Interviewer: The target is a GCN5-related N-acetyltransferase from Sandaracinus amylolyticus, or possibly one domain of it.

Its sequence is: MELNEPEGTLRLRGFSLEDHDAFHAIWGDPEVIWWGHDPDREASRARLERVIASRARRGQGIGFWAIVDESIDDPGTRIVGDVVLQPAPFARGDLEIGWHLRRGCWGRGYAVRSARLLVRHAFDRLRLARVVAAIVPTNERSIAVAQRLGMRIEGRVMHGGMQHDLWALHRDD

The starting minibinder is: MTDEDFEEFKKLVEESTEDDLLVLVYDEDGNAEDFQVGDNEKVRKAIKRLKKVFKKNGKELFVLR

This is the structural model for those sequences.
Amino acid sequence: MELNEPEGTLRLRGFSLEDHDAFHAIWGDPEVIWWGHDPDREASRARLERVIASRARRGQGIGFWAIVDESIDDPGTRIVGDVVLQPAPFARGDLEIGWHLRRGCWGRGYAVRSARLLVRHAFDRLRLARVVAAIVPTNERSIAVAQRLGMRIEGRVMHGGMQHDLWALHRDD
Amino acid sequence: MTDEDFEEFKKLVEESTEDDLLVLVYDEDGNAEDFQVGDNEKVRKAIKRLKKVFKKNGKELFVLR
């Protein structure tokens, strides 16, 4: 299952084991995964295997998605990040939406553009009533993405030992 | 036993080729699993039984559609 940006160059797809270098460039970078980056390539390989396995469920697209910029010819840099749609541990009964961009890929709209595709999938195909995100109040980049998506703060949650604002986006709002 | 009802549900999920329902199951530690399964009488009965059992054991089940 793939999602294509209607008027742009982005394509979302599942990860494969061939994406290991790109996946490690995201999850092994402490500037990107500041709460707990993977310490080495072996840790990223293990995470990638879990991500692939957990997403392999038929027809739903719940899990991690590679953000592919089709305008980039180099396969080593074409994957600019990931977006995720998965059960929210901090808000039981909801799916969370999340995004992580490779260093150097910030400020080009990749997170907002890709998250919009995934929100449309969640609302149109999965028929969800809403999606949520937990964002620490100091994470200015993620807050900007949530605002551009039209999300609003609806509460506070504890996640990973830290207090987060709970952002939500409702279908048909 | 709680595990027997959950294994019956998971067997129905494994046998299903439909994705009418999206079901989330949280264990007592907050870990979540998601399941996609056809909407039929057997599945509905299994979900109803699981909701009763999970309520007593600190687990939760949600049907999102």

Where do they meet?

Designer: Mainly along the target's stretch from Pro87 to Leu95, which includes an Arg92 loop, flanked by Gln60 and Ile62 and by Leu126 to Leu128. The binder presents three strands to this site. All structures and binding outcomes here are computed, not measured.

Interviewer: Take the binder mutation Glu28Trp, at a loop position that grazes target Arg92.

Designer: The modelled interface deteriorates. The variant has no reliable placement, so the cause is uncertain, though it swaps an acid near an arginine for a bulky ring.

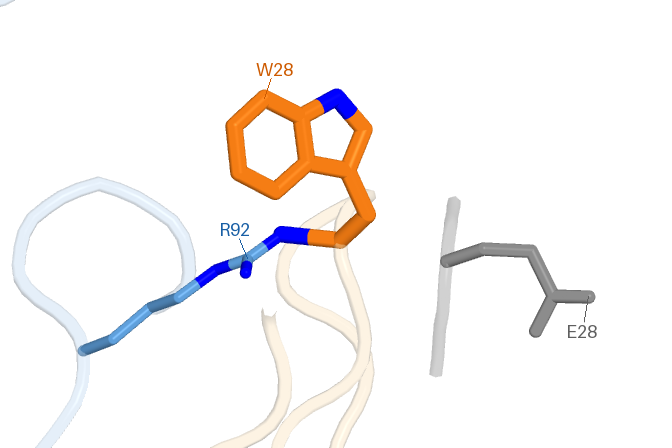
Glu28Trp near target Arg92, with the old side chain gray, the new one orange and target residues blue. Dashes in these pictures mark polar contacts in a single prediction; the text follows the consensus of the predictions, so the two can differ.

Interviewer: What about Glu14Ser, Thr17Asp, Tyr26Arg and Gln36Asp? The first two lack steady contacts. Tyr26 hydrogen-bonds to the target backbone at Ala88 and Gly93 and leans on Arg92, while Gln36 meets target Gln60.

Designer: This is a poorer predicted binder, with an uncertain pose. A positive charge beside target Arg92 could be repelled, but no mutation is isolated.

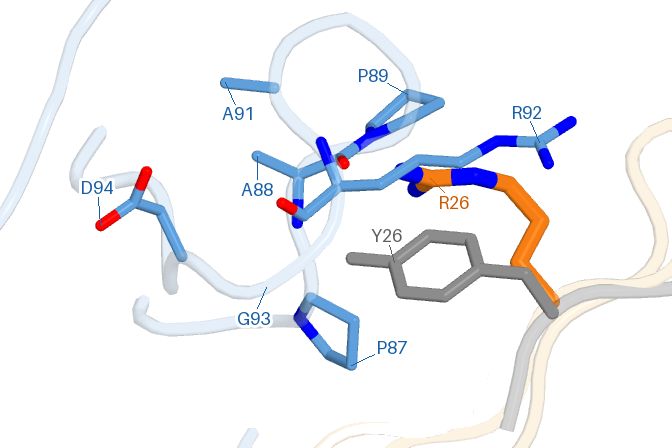
Tyr26Arg, overlaid on the earlier pose, near target Ala88, Arg92 and Gly93.

Interviewer: And Thr17Glu, Glu28Pro, Asp29Tyr and Ala32Met? Thr17 has no regular partner, both acids brush target Arg92, and Ala32 rests against target Pro87.

Designer: Again the modelled interface deteriorates, and no dependable pose emerges. Removing acids near the arginine or crowding the proline might contribute.

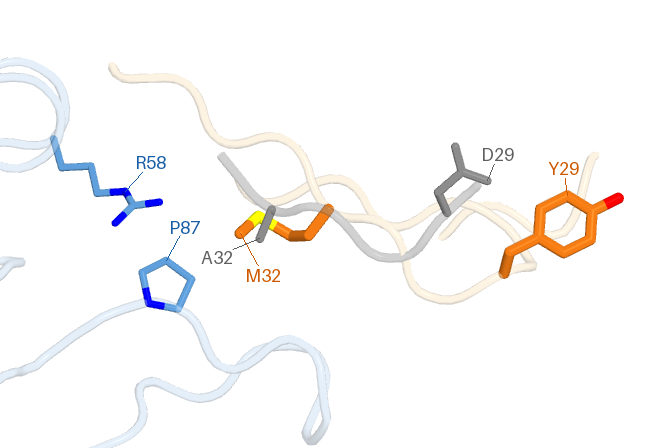
Ala32Met and Asp29Tyr with target Arg58 and Pro87.

Interviewer: Consider Glu18Tyr, Tyr26Asp, Gly30Trp and Gln36Ser. Glu18 has no steady partner and Gly30 skims target Arg92. Tyr26 and Gln36 hold the target's Arg92 loop and Gln60, respectively.

Designer: The result is a poorer predicted binder that cannot be placed with confidence. Both charges have now been tried at 26, so losing the ring may matter more than charge, although other mutations confound both cases.

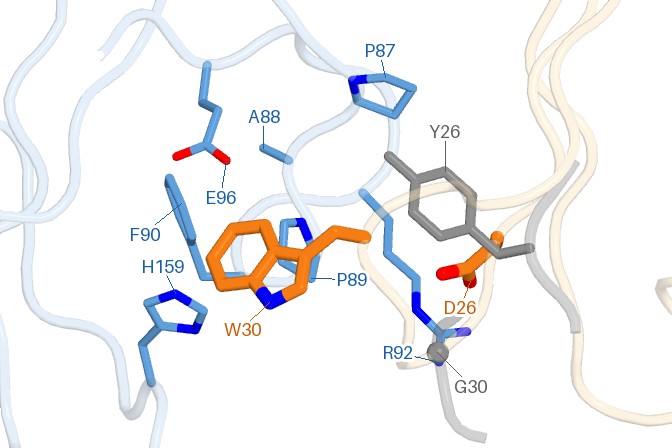
Tyr26Asp and Gly30Trp, overlaid on the earlier pose, near target Ala88, Pro89 and Arg92.

Interviewer: How do Leu22Glu and Asp29Glu fare? Leu22, in the first strand, touches target Ile62, and Asp29 lightly contacts target Arg92.

Designer: The modelled interface deteriorates, leaving the pose unresolved. Putting a charge against a hydrophobic isoleucine seems likelier to hurt than lengthening an acid.

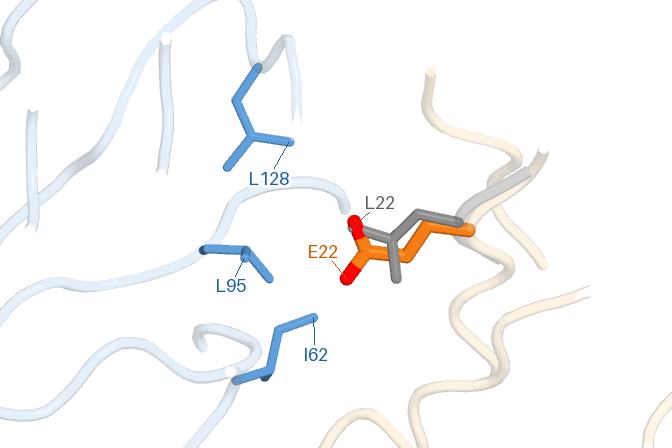
Leu22Glu, overlaid on the earlier pose, with target Ile62, Leu95 and Leu128.

Interviewer: What does Gly30Asn do? That second-strand glycine only skims target Arg92.

Designer: It gives a better predicted binder, which becomes the incumbent. Asn30 lies against target Pro89 and hydrogen-bonds to Arg92. Binder Tyr26 gains contact with target Ala88 and a hydrogen bond to the Asp94 backbone, while binder Asp27's backbone bonds to Arg92. A small polar side chain seems to settle this edge against the loop.

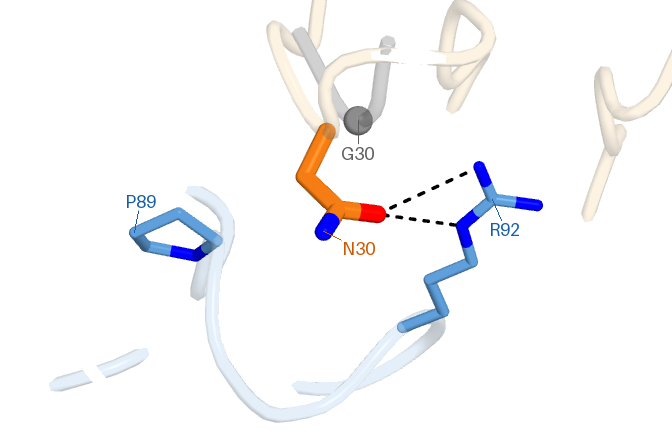
Gly30Asn with target Pro89 and Arg92.

Interviewer: Now Asp27Lys, Asp34Ile, Glu60Trp and Phe62Ile. Asp34 touches target Ile62 and Pro87. The others engage target Arg92: Asp27 through its backbone, Glu60 by a salt bridge, and Phe62 by packing that extends to Gly93.

Designer: The modelled interface deteriorates sharply, with no trustworthy pose. Several of the arginine's partners change together, which plausibly dismantles its surroundings.

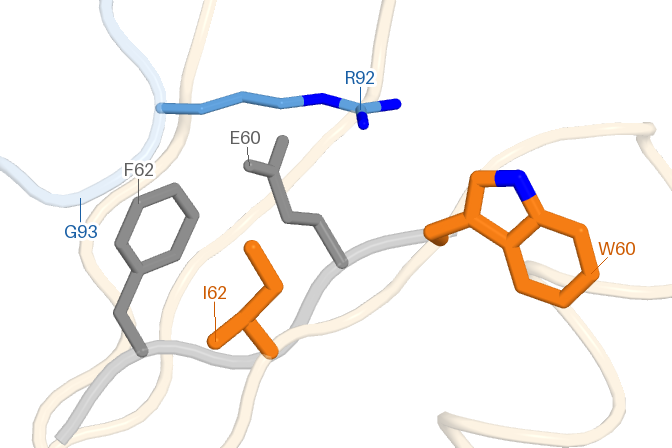
Glu60Trp and Phe62Ile, overlaid on the earlier pose, with target Arg92 and Gly93.

Interviewer: What about Ala32Gly with Asp34Pro? Both old residues touch target Pro87, and Asp34 also reaches target Ile62.

Designer: The modelled interface improves, and both are carried forward. Gly32's backbone hydrogen-bonds to target Arg58, Pro34 nestles against Arg58 and Ile62, and binder Glu33 gains a salt bridge to Arg58. Binder Tyr26 loses its bond to target Gly93. The pair may reshape the second strand toward that helical arginine, but their shares cannot be separated.

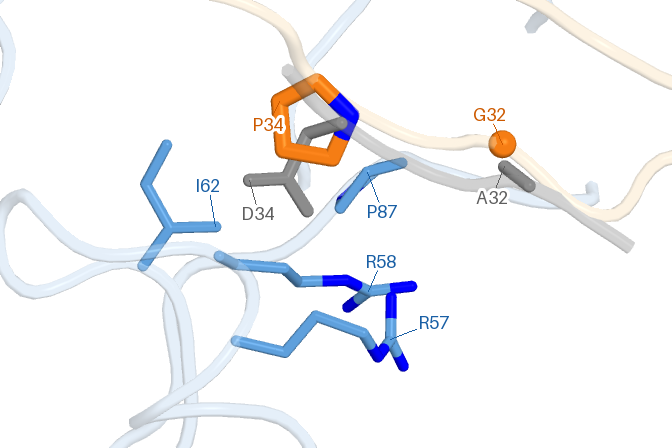
Asp34Pro and Ala32Gly with target Arg57, Arg58, Ile62 and Pro87.

Interviewer: Take Asp20Asn, Leu24Met, Glu33Met and Leu64Met. On the target, Asp20 grazes Arg127, Leu24 covers Pro87, Gly93 and Leu95, Glu33 forms salt bridges with Arg57 and Arg58, and Leu64 meets Leu128.

Designer: That is a much poorer predicted binder. Asn20 still grazes Arg127 and Met64 spreads across target Gly93 to Leu95, but Met24 keeps only Pro87, and Met33 touches the arginines without pairing charges. Binder Tyr26 and Gly58 lose hydrogen bonds to target Asp94 and Arg92, respectively. These losses apparently outweigh the gains, including a salt bridge from binder Asp19 to target Arg127.

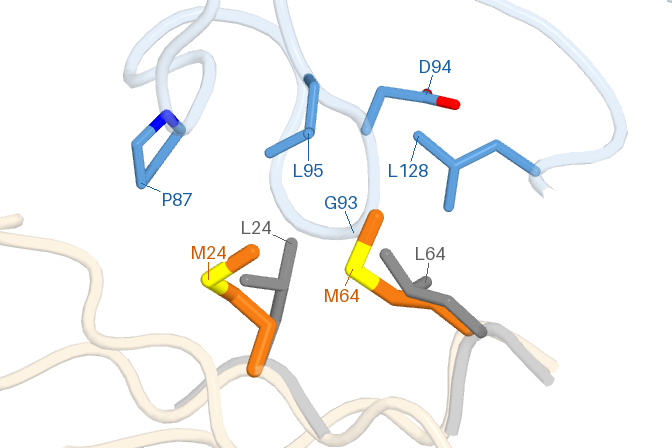
Leu64Met and Leu24Met with target Pro87, Gly93, Asp94, Leu95 and Leu128.

Interviewer: And Leu24Tyr, Glu33Leu, Gly58Asp and Phe62Gln? Leu24 and Glu33 have those same partners, Gly58's backbone bonds to target Arg92, and Phe62 covers target Arg92 and Gly93.

Designer: The modelled interface deteriorates greatly, and the placement is unreliable. Hydrophobic packing and charge pairing are probably both disturbed.

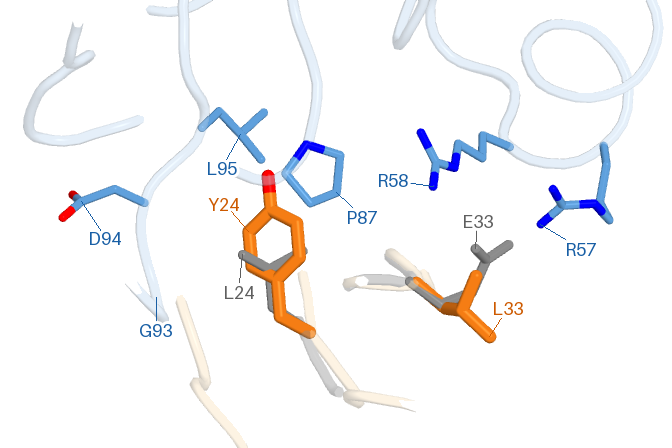
Leu24Tyr and Glu33Leu, overlaid on the earlier pose, near target Arg57, Arg58, Pro87 and Leu95.

Interviewer: Consider Leu24Met, Gln36Pro, Phe62Glu and Leu64Val. The old residues lie, respectively, against the target's Pro87 patch, Gln60, Arg92 and Leu128.

Designer: They make a far poorer predicted binder, without a credible pose. An acid near Arg92 is not enough to rescue this combination, perhaps because it replaces a broad packing surface.

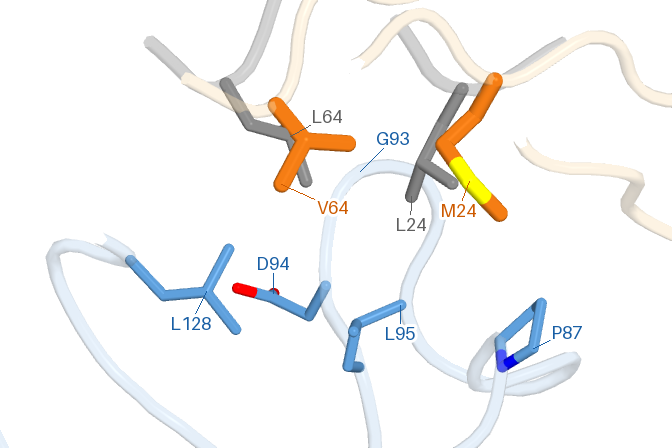
Leu24Met and Leu64Val with target Pro87, Gly93, Leu95 and Leu128.

Interviewer: What about Lys59Gly alone? This loop lysine just brushes target Arg92.

Designer: The modelled interface is essentially unchanged, and the incumbent stays. Glycine brushes the arginine too, while binder Glu60 loses its packing there but keeps its salt bridge. The lysine side chain seems dispensable.

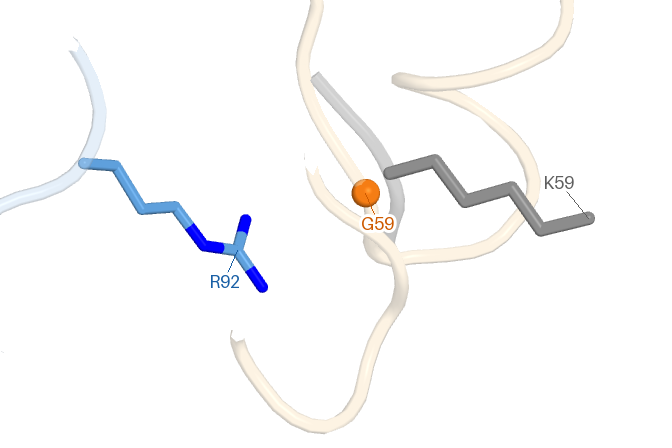
Lys59Gly with target Arg92.

Interviewer: And Phe62Leu, where the third-strand ring covers target Arg92 and Gly93?

Designer: The modelled interface deteriorates severely. Leucine touches the same residues, and binder Tyr26 trades packing against target Ala88 for a bond to Gly93, so the contacts hardly explain the drop. A flat aromatic face may suit the arginine and glycine better, which fits the variants carrying isoleucine, glutamine and glutamate here.

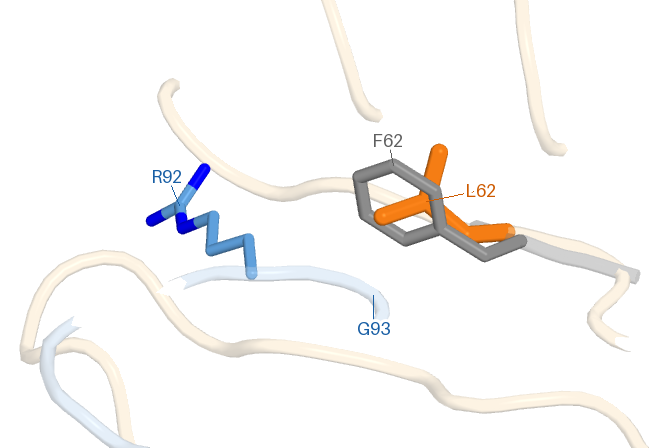
Phe62Leu with target Arg92 and Gly93.

Interviewer: Now Phe35Tyr, Gln36Val, Lys59Gly and Leu61Val. Phe35 and Leu61 have no steady target partners, Gln36 meets target Gln60, and Lys59 brushes target Arg92.

Designer: This better predicted binder becomes the incumbent. Each position keeps its role, and binder Glu60 again loses packing against Arg92, so the contacts leave the gain unexplained. Lys59Gly alone makes little difference. The valines might stabilize the strands, as beta-branched residues often do.

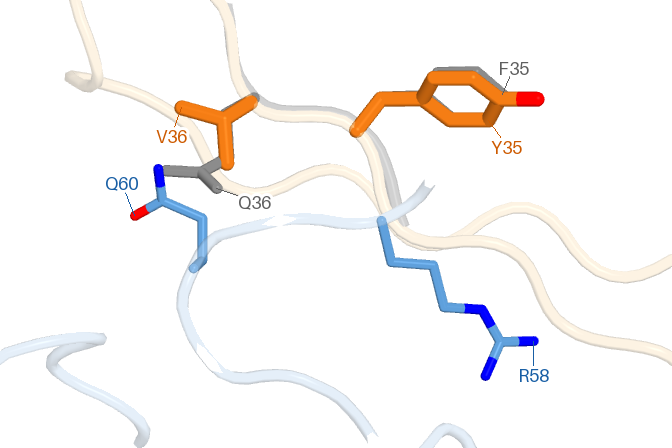
Gln36Val and Phe35Tyr with target Arg58 and Gln60.

Interviewer: What of Asp27Asn and Gly32Tyr? Their backbones hydrogen-bond to target Arg92 and Arg58, respectively.

Designer: The modelled interface deteriorates markedly. Asn27 keeps its bond, while Tyr32 abandons Arg58, lying against target Pro87 and Pro89 and bonding to Pro87's backbone. Binder Asn30 gains a bond to target Pro89, but Tyr26 loses its bond to target Asp94. Bulk at 32 may displace the strand, though the lost charge at 27 could also matter.

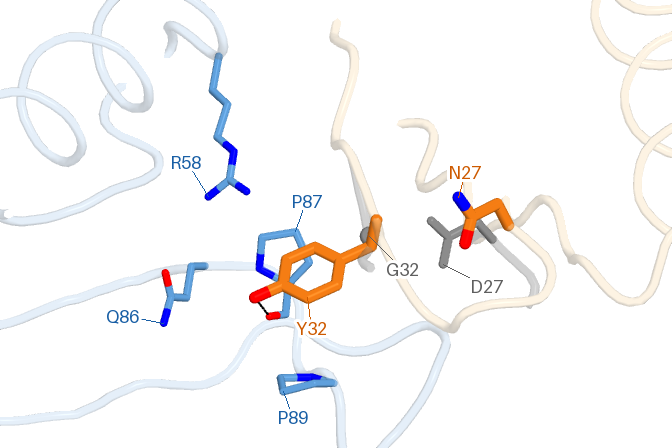
Gly32Tyr and Asp27Asn with target Arg58, Gln86, Pro87 and Pro89.

Interviewer: And Gly59Tyr, at the glycine that grazes target Arg92?

Designer: It yields a much poorer predicted binder. Tyrosine makes no steady target contact, so the cause is unclear. Since lysine and glycine are both tolerated, the loop may specifically accommodate a bulky ring badly.

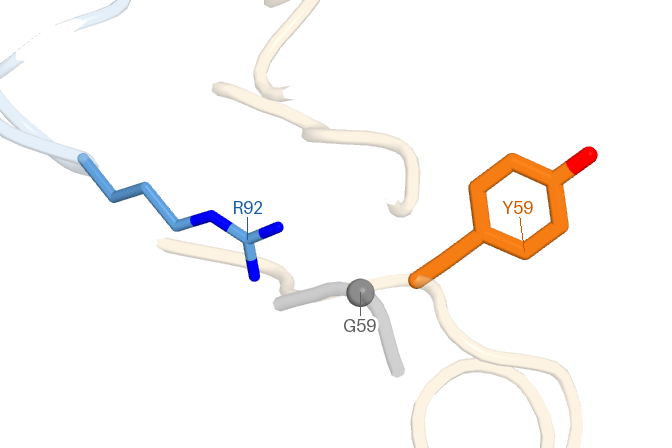
Gly59Tyr with target Arg92.

Interviewer: Take Asp19Tyr, Asn30Thr, Gly32Glu and Glu60Tyr. The backbones of Asp19 and Gly32 bond to target Arg127 and Arg58. Asn30 holds target Pro89 and Arg92, and Glu60 pairs with that arginine.

Designer: The modelled interface deteriorates heavily, with no convincing pose. Disturbing polar links across the site is a plausible cause, though no single mutation can be blamed.

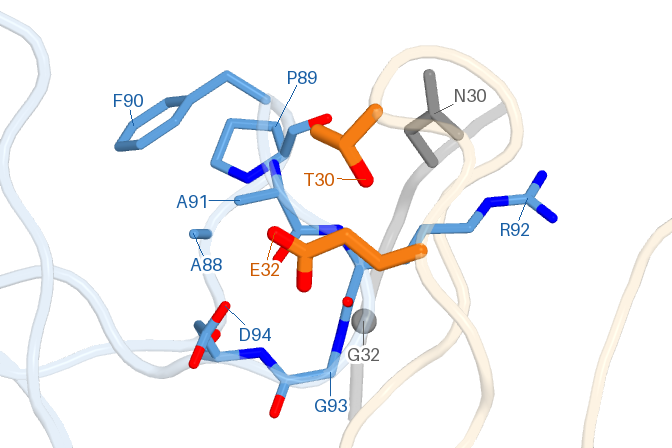
Gly32Glu and Asn30Thr, overlaid on the earlier pose, near target Ala88, Pro89 and Arg92.

Interviewer: Which design comes out best overall?

Designer: The one carrying Gly30Asn, Ala32Gly, Asp34Pro, Phe35Tyr, Gln36Val, Lys59Gly and Leu61Val. It is a far better predicted binder than the start, with a confidently modelled interface.

Its sequence is: MTDEDFEEFKKLVEESTEDDLLVLVYDEDNNGEPYVVGDNEKVRKAIKRLKKVFKKNGGEVFVLR

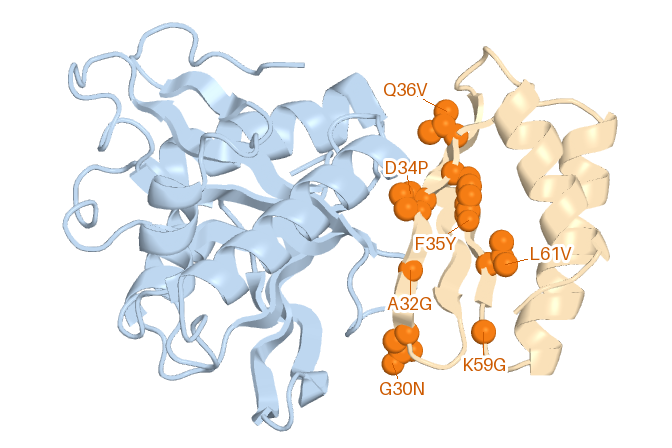
The final complex, with the target pale blue, the binder pale orange and side chains that differ from the start as orange spheres.

Interviewer: So what does this target want from a binder?

Designer: The predictions favor surrounding target Arg92 with the binder's aromatic Tyr26 and Phe62, polar Asn30, acidic Glu60 and backbone bonds from Asp27 and Gly58. Single mutations support Asn30 and Phe62 most directly. Binder Gly32, Glu33 and Pro34 offer a compact, acidic edge to target Arg57 and Arg58. Binder leucines at 24 and 64 cover target Pro87, Leu95 and Leu128, while Val36 meets target Gln60 and Arg65 holds target Leu126.

They disfavor leucine at binder position 62 and bulky rings at 28 or 59. Less certainly, because those mutations come in groups, they argue against enlarging 32, putting a charge at 22 or 26, and removing the acids that pair with the target's arginines.